# Tracing side-chain replacements in a nanobody against shikimate kinase

The target was shikimate kinase from Bacillaceae, and the binder was a nanobody (VHH) of 120 residues. Every structure and effect on binding described here was computed rather than measured.

Target sequence: MNDRIYLTGFMGSGKTTVGQALGKALGYQVIDTDQWIEEDQQKKIKEIFNEGGEKLFRSLETAALRELTQKKAVITTGGGIILKEENRQIMKGSGTVIFLDCAIEEVIRRTSNDDSRPLLKEKSKGDIQSMYEDRLPLYKEADIHLDTTGRSILEIVAELKSAMLK

Starting nanobody: QVQLVESGGGLVQAGGSLRLSCAASGSSIEYSTMGWYRQAPGKQREVVATSYSDGTTKYADSVKGRFTISRDNDKNTVDLQMNNLKPEDTADYYCRAIADTGRDDFDLYWGQGTQVTVSS

Structure prediction before any mutation:
């Protein structure tokens, strides 16, 4: 089993919750790339975007991934980390990449009820779906694909552990 | 902030062609989901064509084979080539960008629109 286990997936796919549960099940620390970047930069991601835009943020994701190749961890990633080819290559070259997939209808339902993400409540279903469709081929480059729709965290973690042992 | 400016609209006879252009400024469109939309008088705004960040595309059934969306990341533009135009293509045409803002969130940006009129 690899020392780095990367969780990728679209918003609302449960990466954070699954990541915490998987880390506990494996005895791995859990590291979130967005949180890592904010702590390293001493800035919120919003401020980073305001100062240098998306190009700056994607380069900081790459820098974070390079530092994380030295850790034994479950690594939860931002939904856009797969957009840059170099990021995909680092993850595939240094660990196991897991795509947590969830039906877009369920993602929309979950994000509509999530008070911690109020801006997603105001986005149209069509906008969210277009963004998902844009990213799906890149997520599918992962080593392991798991449909999380309608499954408990316990079921998801058990299946992931089984898949990584093969 | 991303700003989008459309151009290329006008009056054209049925069977003719127009090329719409969307110039983006304020940020790169390289990783953005880009689209062209239209709104005919008295109708709801509808998607016409989508340009995904990997260069692949999707079209509404009503325009397949006639319209081509293309992006140029170096010029920061997204164009819509419209061929074999029909009166029912008459509408205001809008460029839209979806831009990732991190923390599993995104912003939407719309242009002001450019008018296309197709006469019979």
């Amino acid at each position: 089993m690899n020392d780095r286990i990367y969780l990728t997936g679209f918003m609302g796919s449960g990466k954070t919750t699954v990541g915490q549960a998987l880390g506990k099940a494996l005895g791995y620390q859990v590291i979130d790339t967005d949180q890592w970047i904010e702590e390293d930069q001493q800035k919120k991601i919003k401020e980073i975007f305001n100062e240098g835009g998306e190009k700056l943020f994607r380069s900081l994701e790459t820098a974070a991934l390079r530092e994380l190749t030295q850790k034994k961890a479950v690594i939860t990633t931002g939904g856009g980390i797969i957009l840059k080819e170099e990021n995909r290559q680092i993850m595939k070259g240094s660990g196991t990449v897991i795509f947590l997939d969830c039906a877009i209808e369920e993602v929309i339902r979950r994000t509509s009820n999530d008070d911690s993400r109020p801006l997603l409540k105001e986005k149209s279903k069509g906008d969210i779906q277009s963004m998902y469709e844009d990213r799906l081929p890149l997520y599918k480059e992962a080593d392991i694909h798991l449909d999380t729709t309608g499954r408990s965290i316990l079921e998801i973690v058990a299946e992931l552990k089984s898949a990584m042992l093969k | 902030q991303v700003q989008l400016v459309e151009s290329g609209g006008g009056l054209v006879q049925a069977g003719g062609s127009l090329r719409l252009s969307c110039a983006a400024s304020g940020s790169s469109i390289e990783y953005s989901t880009m689209g062209w939309y239209r709104q005919a008088p008295g109708k709801q705004r509808e998607v016409v064509a989508t340009s995904y960040s990997d260069g692949t595309t999707k079209y509404a059934d009503s325009v397949k084979g006639r319209f081509t969306i293309s992006r140029d990341n170096d010029k920061n533009t997204v164009d819509l080539q419209m061929n074999n135009l029909k009166p029912e293509d008459t509408a205001d045409y809008y460029c839209r960008a979806i831009a990732d803002t991190g923390r599993d969130d995104f912003d939407l940006y719309w242009g002001q629109g450019t008018q296309v009129t197709v006469s019979s």

Numbering runs sequentially along each chain and follows no antibody scheme.

In the starting model, CDR1 rested Tyr31 against the target's Glu54, Arg58 and Leu83, while CDR2 met its Glu133 and Asp134. CDR3 supplied salt bridges, pairing Arg96 with the target's Asp127, Asp100 with Arg58 and Arg135, Arg103 with Glu38, and Asp104 with Lys15. The binder's Phe106 lay among the target's Met11, Leu120, Lys123, Ile128 and Met131.

Each trial altered the best design so far, called the template, which changed only when a variant outranked it.

## Trial 1: Y52W and D104N

Making Y52W in CDR2 and D104N in CDR3 was predicted to weaken binding greatly. Tyr52 had hydrogen-bonded to the target's Glu133, while Asp104 had paired with its Lys15 and bonded to the Gly79 backbone. The replacements removed a hydroxyl and a negative charge, but the variant had no reliable pose, and neither could be blamed individually.

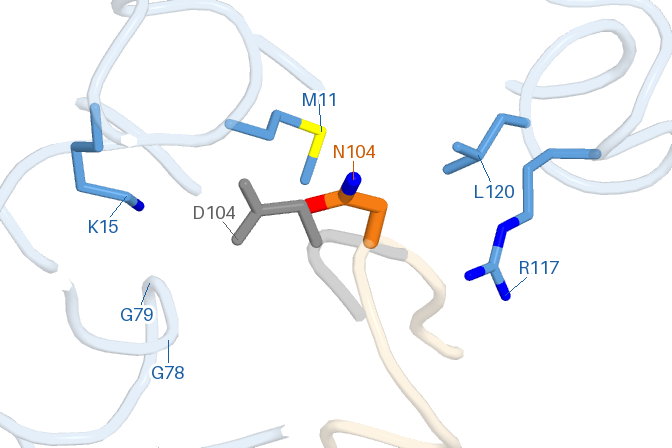
D104N near target residues Met11, Lys15 and Gly79, with the old side chain gray, the new one orange and the target's residues blue. These views use one predicted model apiece and draw its polar contacts as dashes; the discussion ignores those that don't recur across predictions.

## Trial 2: R96M

In terms of predicted binding, R96M was a large step backward from the template. Arg96 in CDR3 had formed a salt bridge with the target's Asp127. Methionine, long but uncharged, found no lasting partner, and the binder's Leu108 lost its packing on the target's Lys123. The arginine probably helped anchor the loop.

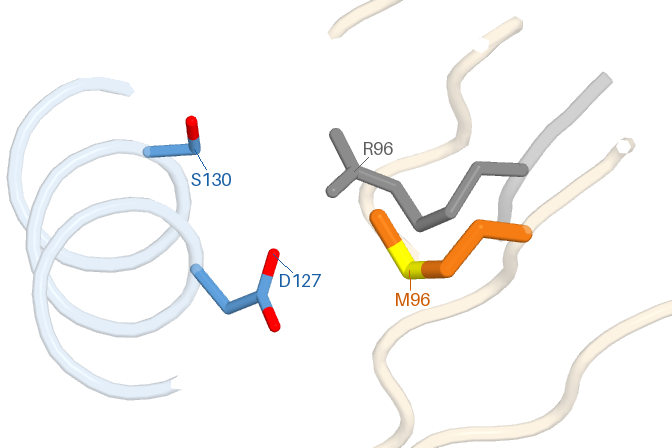
R96M beside target residues Asp127 and Ser130.

## Trial 3: D104W

For modelled binding, D104W was very harmful. Tryptophan packed against the target's Met11, Gly12 and Arg117 but gave up the Lys15 salt bridge. Nearby, the binder's Arg103 lost its bonds to the target's Asp34 and Glu38, although Asp105 gained a salt bridge to Lys46. Bulk seemed a poor substitute for charge at this basic site.

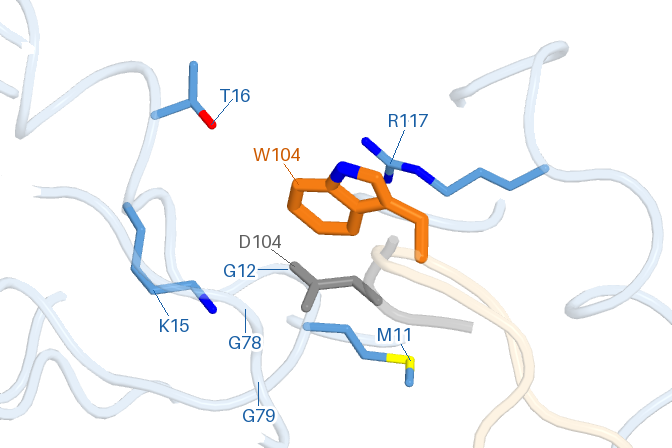
D104W among target residues Met11, Gly12, Lys15 and Arg117.

## Trial 4: G102L and D104V

Together, G102L and D104V appeared to compromise predicted binding severely. Gly102 in CDR3 had only grazed the target's Asp34, Ile45 and Phe49. Leucine may have crowded or stiffened the loop, and valine could not pair with the target's Lys15 as Asp104 had. With no dependable pose, these explanations could not be separated.

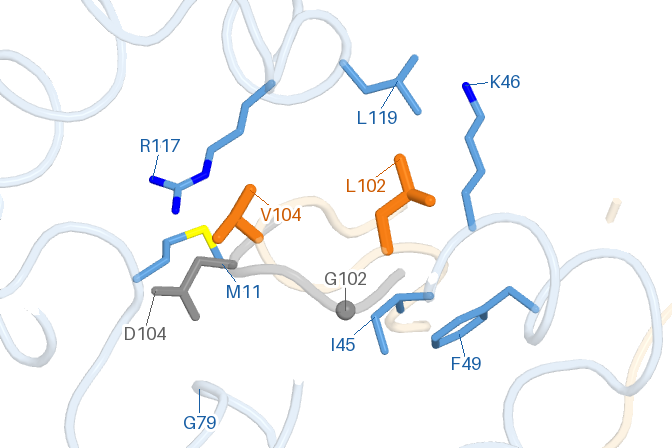
G102L and D104V with target residues Met11, Ile45, Phe49 and Arg117.

## Trial 5: D105I

Compared with the template, D105I was predicted to bind worse. Asp105 in CDR3 had brushed the target's Leu120 and Lys123, and isoleucine merely brushed Leu119. The binder's Arg103 also stopped packing on the target's Ile45. The hydrophobic replacement apparently buried too little surface to justify losing an acid near a lysine.

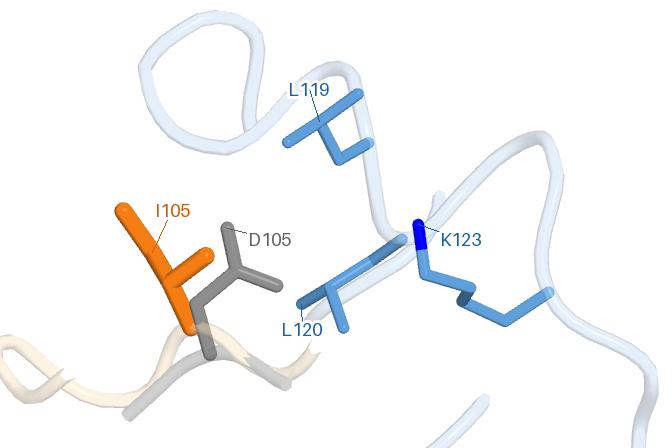
D105I near target residues Leu119, Leu120 and Lys123.

## Trial 6: Y52K

Y52K was predicted to weaken binding sharply. Tyr52 had packed on the target's Glu133 and Asp134, so a lysine might have looked complementary, yet no convincing pose emerged. The flat ring may have offered support that a flexible, charged chain could not.

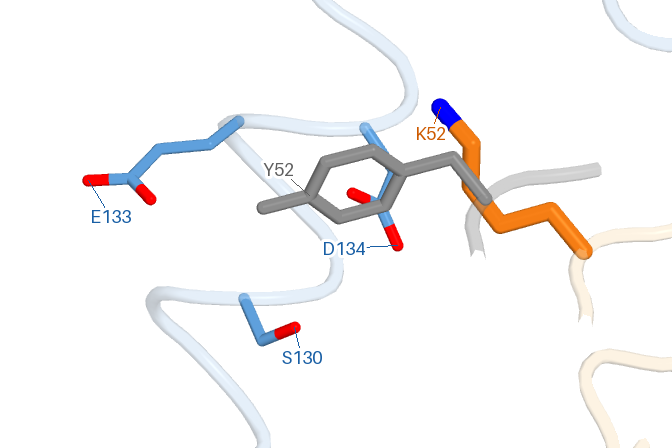
Y52K beside target residues Ser130, Glu133 and Asp134.

## Trial 7: S53T

For predicted binding, S53T was neither a gain nor a loss. Ser53 in CDR2 had hydrogen-bonded to the target's Asp134 through both backbone and side chain. Threonine preserved those bonds and added packing on the same residue, which evidently counted for little. The template kept serine.

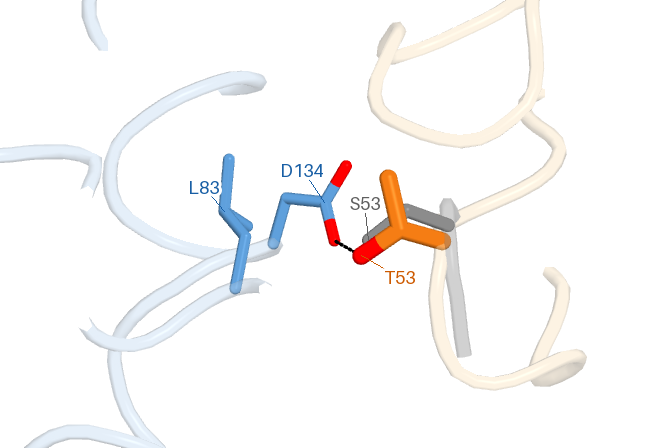
S53T with target residues Leu83 and Asp134.

## Trial 8: I98S and D104E

The CDR3 pair I98S and D104E was beneficial for modelled binding and became the template. Ile98 had packed on the target's Asp127 and Met131, whereas the smaller serine touched only Met131. Glu104 retained the negative charge and the packing on the target's Met11, but paired with Arg117 instead of Lys15.

The pose also shifted. The binder's Tyr31 moved to the target's Lys55, and framework Tyr37 bonded to the backbone of the target's Ser130. A longer acid and a smaller residue at 98 may have allowed this seating, but neither was tested alone.

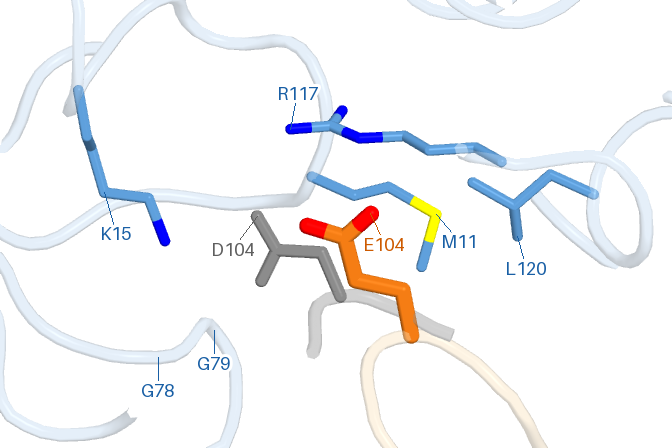
D104E among target residues Met11, Lys15, Arg117 and Leu120.

## Trial 9: D100W and F106Y

In the computation, D100W with F106Y appeared to undermine binding badly. Asp100 had bridged the target's Arg58 and Arg135, while Phe106 had packed on its Met11, Lys123 and Met131. The variant could not be placed reliably. Either losing the acid or adding a hydroxyl in largely hydrophobic surroundings could have been costly.

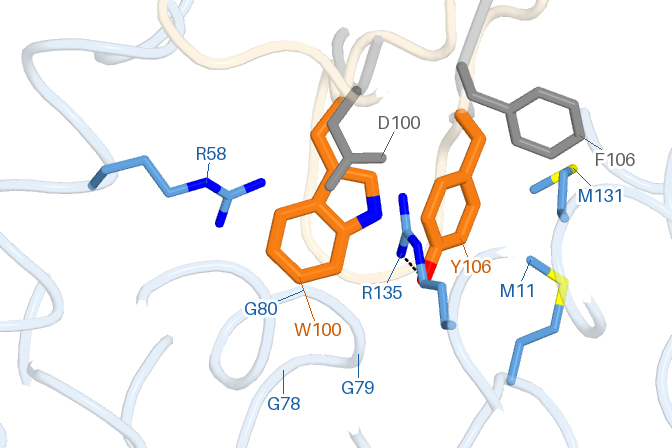
D100W and F106Y with target residues Met11, Arg58, Met131 and Arg135.

## Trial 10: R96N and A99V

Relative to the template, R96N with A99V was expected to bind far worse. Arg96 had by now come to hydrogen-bond with the target's Ser130 and pair with its Asp134, but asparagine held no stable contact. Val99, like the alanine before it, barely reached the target. The pose shifted, returning Tyr31 to its starting partners. Losing arginine was a plausible cause, though valine may have contributed.

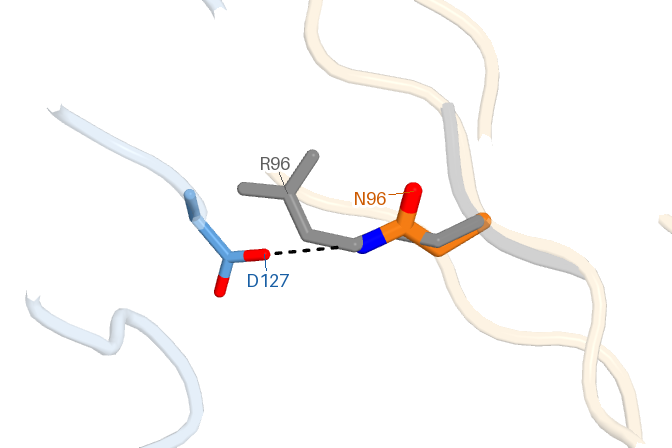
R96N near the target's Asp127, with the old binder laid onto the new pose.

## Trial 11: S98W

S98W in CDR3 was predicted to weaken binding drastically. Ser98 had packed against the target's Met131, and tryptophan left no trustworthy pose. Serine and isoleucine had both fitted here, so the large indole probably exceeded the space available beside that helix.

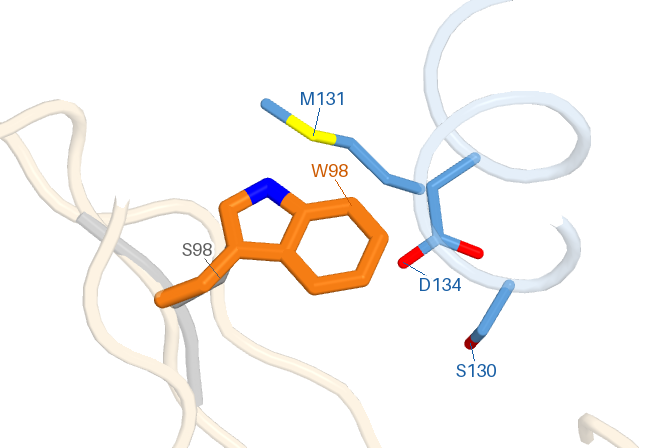
S98W against target residues Ser130, Met131 and Asp134.

## Trial 12: T101G

In terms of computed binding, T101G was a major setback. Thr101 in CDR3 had made a backbone hydrogen bond to the target's Lys46, whereas glycine only skimmed Phe49. The binder's Phe106 gained packing on the target's Ile128, but its Lys58 left Leu138. Glycine can make the same backbone bond, so added loop flexibility may explain the loss.

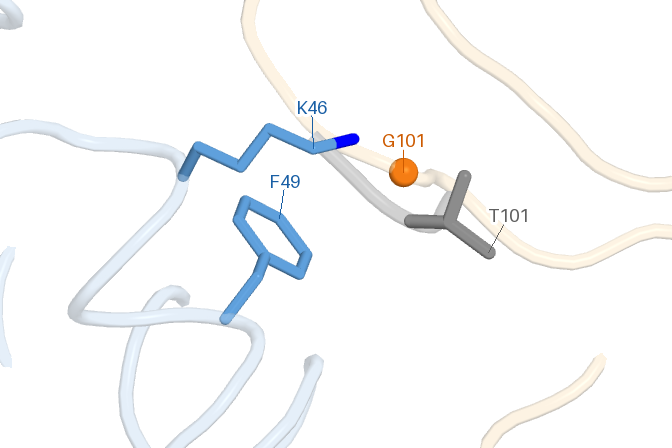
T101G near target residues Lys46 and Phe49.

## Trial 13: R96S

For predicted binding, R96S was strongly harmful, and no credible pose was found. Serine was uncharged and probably too short to reach the target's Ser130 and Asp134 as Arg96 had. Together with the methionine and asparagine results, this suggested that the position needed both reach and positive charge.

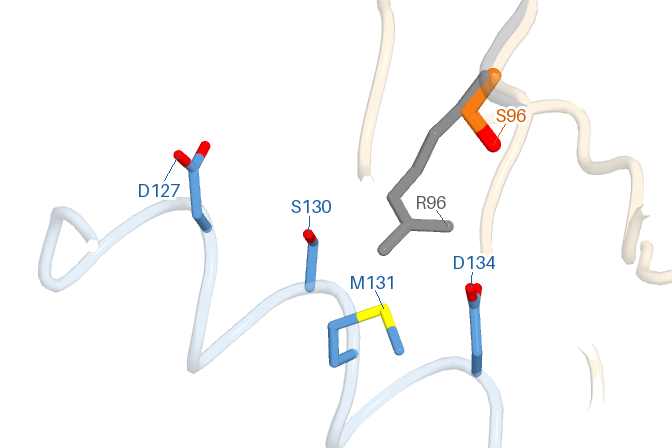
R96S, laid onto the earlier design's pose, with target residues Asp127, Ser130, Met131 and Asp134.

## Trial 14: Y52W

Y52W alone appeared neutral for modelled binding and was not kept. In this template, Tyr52 packed on the target's Leu83 and Leu138 and bonded to the Asp134 backbone. Tryptophan lost that bond but packed on Pro137 and Leu138, so another aromatic ring seemed adequate. This cast suspicion on D104N in trial 1, although the pose had since changed.

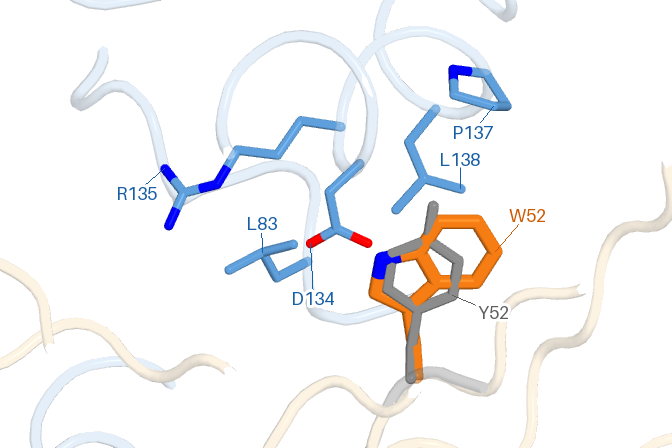
Y52W among target residues Leu83, Asp134, Pro137 and Leu138.

## Trial 15: Y52E and K58N

Against the template, the CDR2 pair Y52E and K58N was predicted to bind much worse. Of tyrosine's target contacts, Glu52 kept only Leu138. The binder's Lys58 had packed on the target's Pro137 and Leu138 and paired with Glu141, while asparagine retained only Pro137. An acid likely suited this hydrophobic patch with acidic neighbors poorly, but its effect was not isolated.

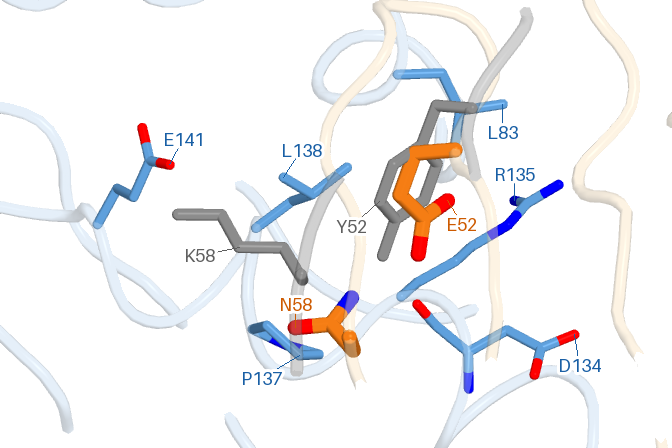
Y52E and K58N with target residues Leu83, Pro137, Leu138 and Glu141.

## Trial 16: K58V

K58V was predicted to strengthen binding and joined the template. Valine packed on the target's Pro137, giving up lysine's contacts with Leu138 and Glu141, so the contacts alone did not explain the gain. A compact nonpolar group may have suited the proline better. The dispensable salt bridge also pointed toward Y52E as the larger problem in trial 15.

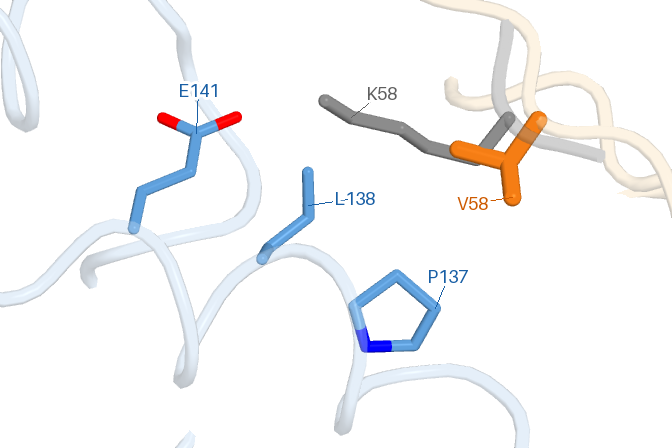
K58V beside target residues Pro137, Leu138 and Glu141.

## Trial 17: D54N

For computed binding, D54N was a step backward. Asp54 in CDR2 had hydrogen-bonded to the backbone of the target's Glu85, despite their like charges. Asparagine removed that repulsion but lost the bond and made only glancing contacts. The pose shifted, and the binder's Tyr52 lost its hold on the target's Leu83 and Asp134. The aspartate probably helped position CDR2.

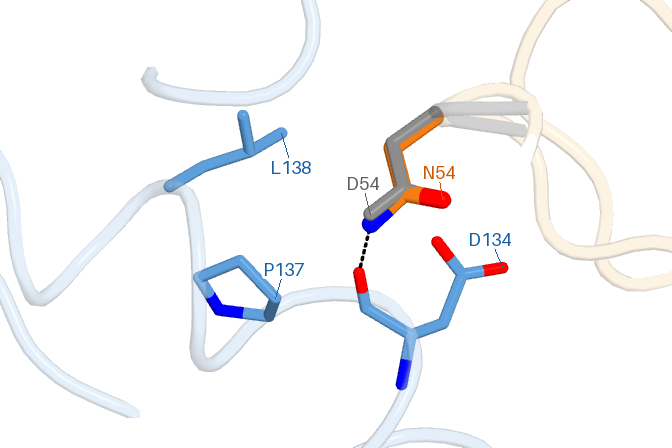
D54N near target residues Asp134, Pro137 and Leu138, with the old binder laid onto the new pose.

## Trial 18: Y31D

Y31D in CDR1 was beneficial for predicted binding and was carried forward. Like tyrosine, aspartate packed on the target's Lys55. The binder's Asp100 gained packing on the target's Glu54, while Thr56 lost a hydrogen bond to Arg88. An acid beside lysine may have been electrostatically favorable, but no salt bridge appeared, leaving the reason uncertain.

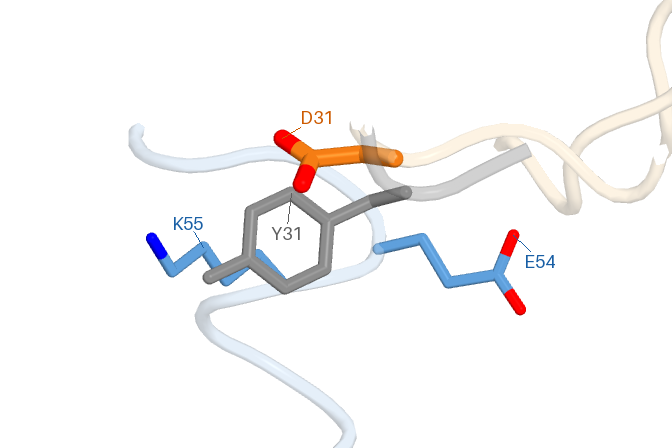
Y31D beside target residues Glu54 and Lys55.

## The resulting design

The best design carried Y31D, K58V, I98S and D104E. It had a confidently modelled interface and was predicted to bind far better than the starting nanobody.

Final sequence: QVQLVESGGGLVQAGGSLRLSCAASGSSIEDSTMGWYRQAPGKQREVVATSYSDGTTVYADSVKGRFTISRDNDKNTVDLQMNNLKPEDTADYYCRASADTGREDFDLYWGQGTQVTVSS

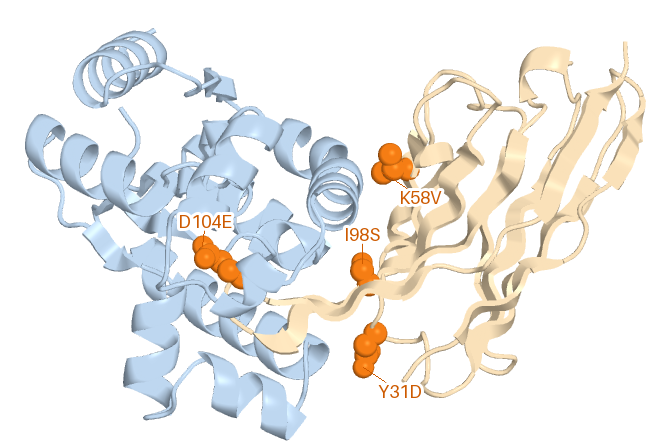
The whole final complex, with the target pale blue, the binder pale orange and side chains that differ from the start as orange spheres.

## What the target wants from a binder

The predictions favored a CDR3 with well-placed charges: arginine at 96 for the target's Ser130 and Asp134, and acids at 100 for Arg58 and Arg135, at 104 for Arg117, and at 105 for Lys46 and Lys123. They also favored keeping Thr101 for the loop's backbone contact and Phe106 for packing around the target's Met11, Ile128 and Met131. The evidence for positions 100 and 106 came from a joint replacement, as did the gain from Ser98 and Glu104.

Outside CDR3, the models preferred an aromatic ring at 52 against the target's Leu138, aspartate at 54 for the Glu85 backbone, valine at 58 against Pro137, and aspartate at 31 near Lys55. They argued against bulk at 98, glycine at 101, charge at 52, and neutral replacements at 54, 96, 104 or 105.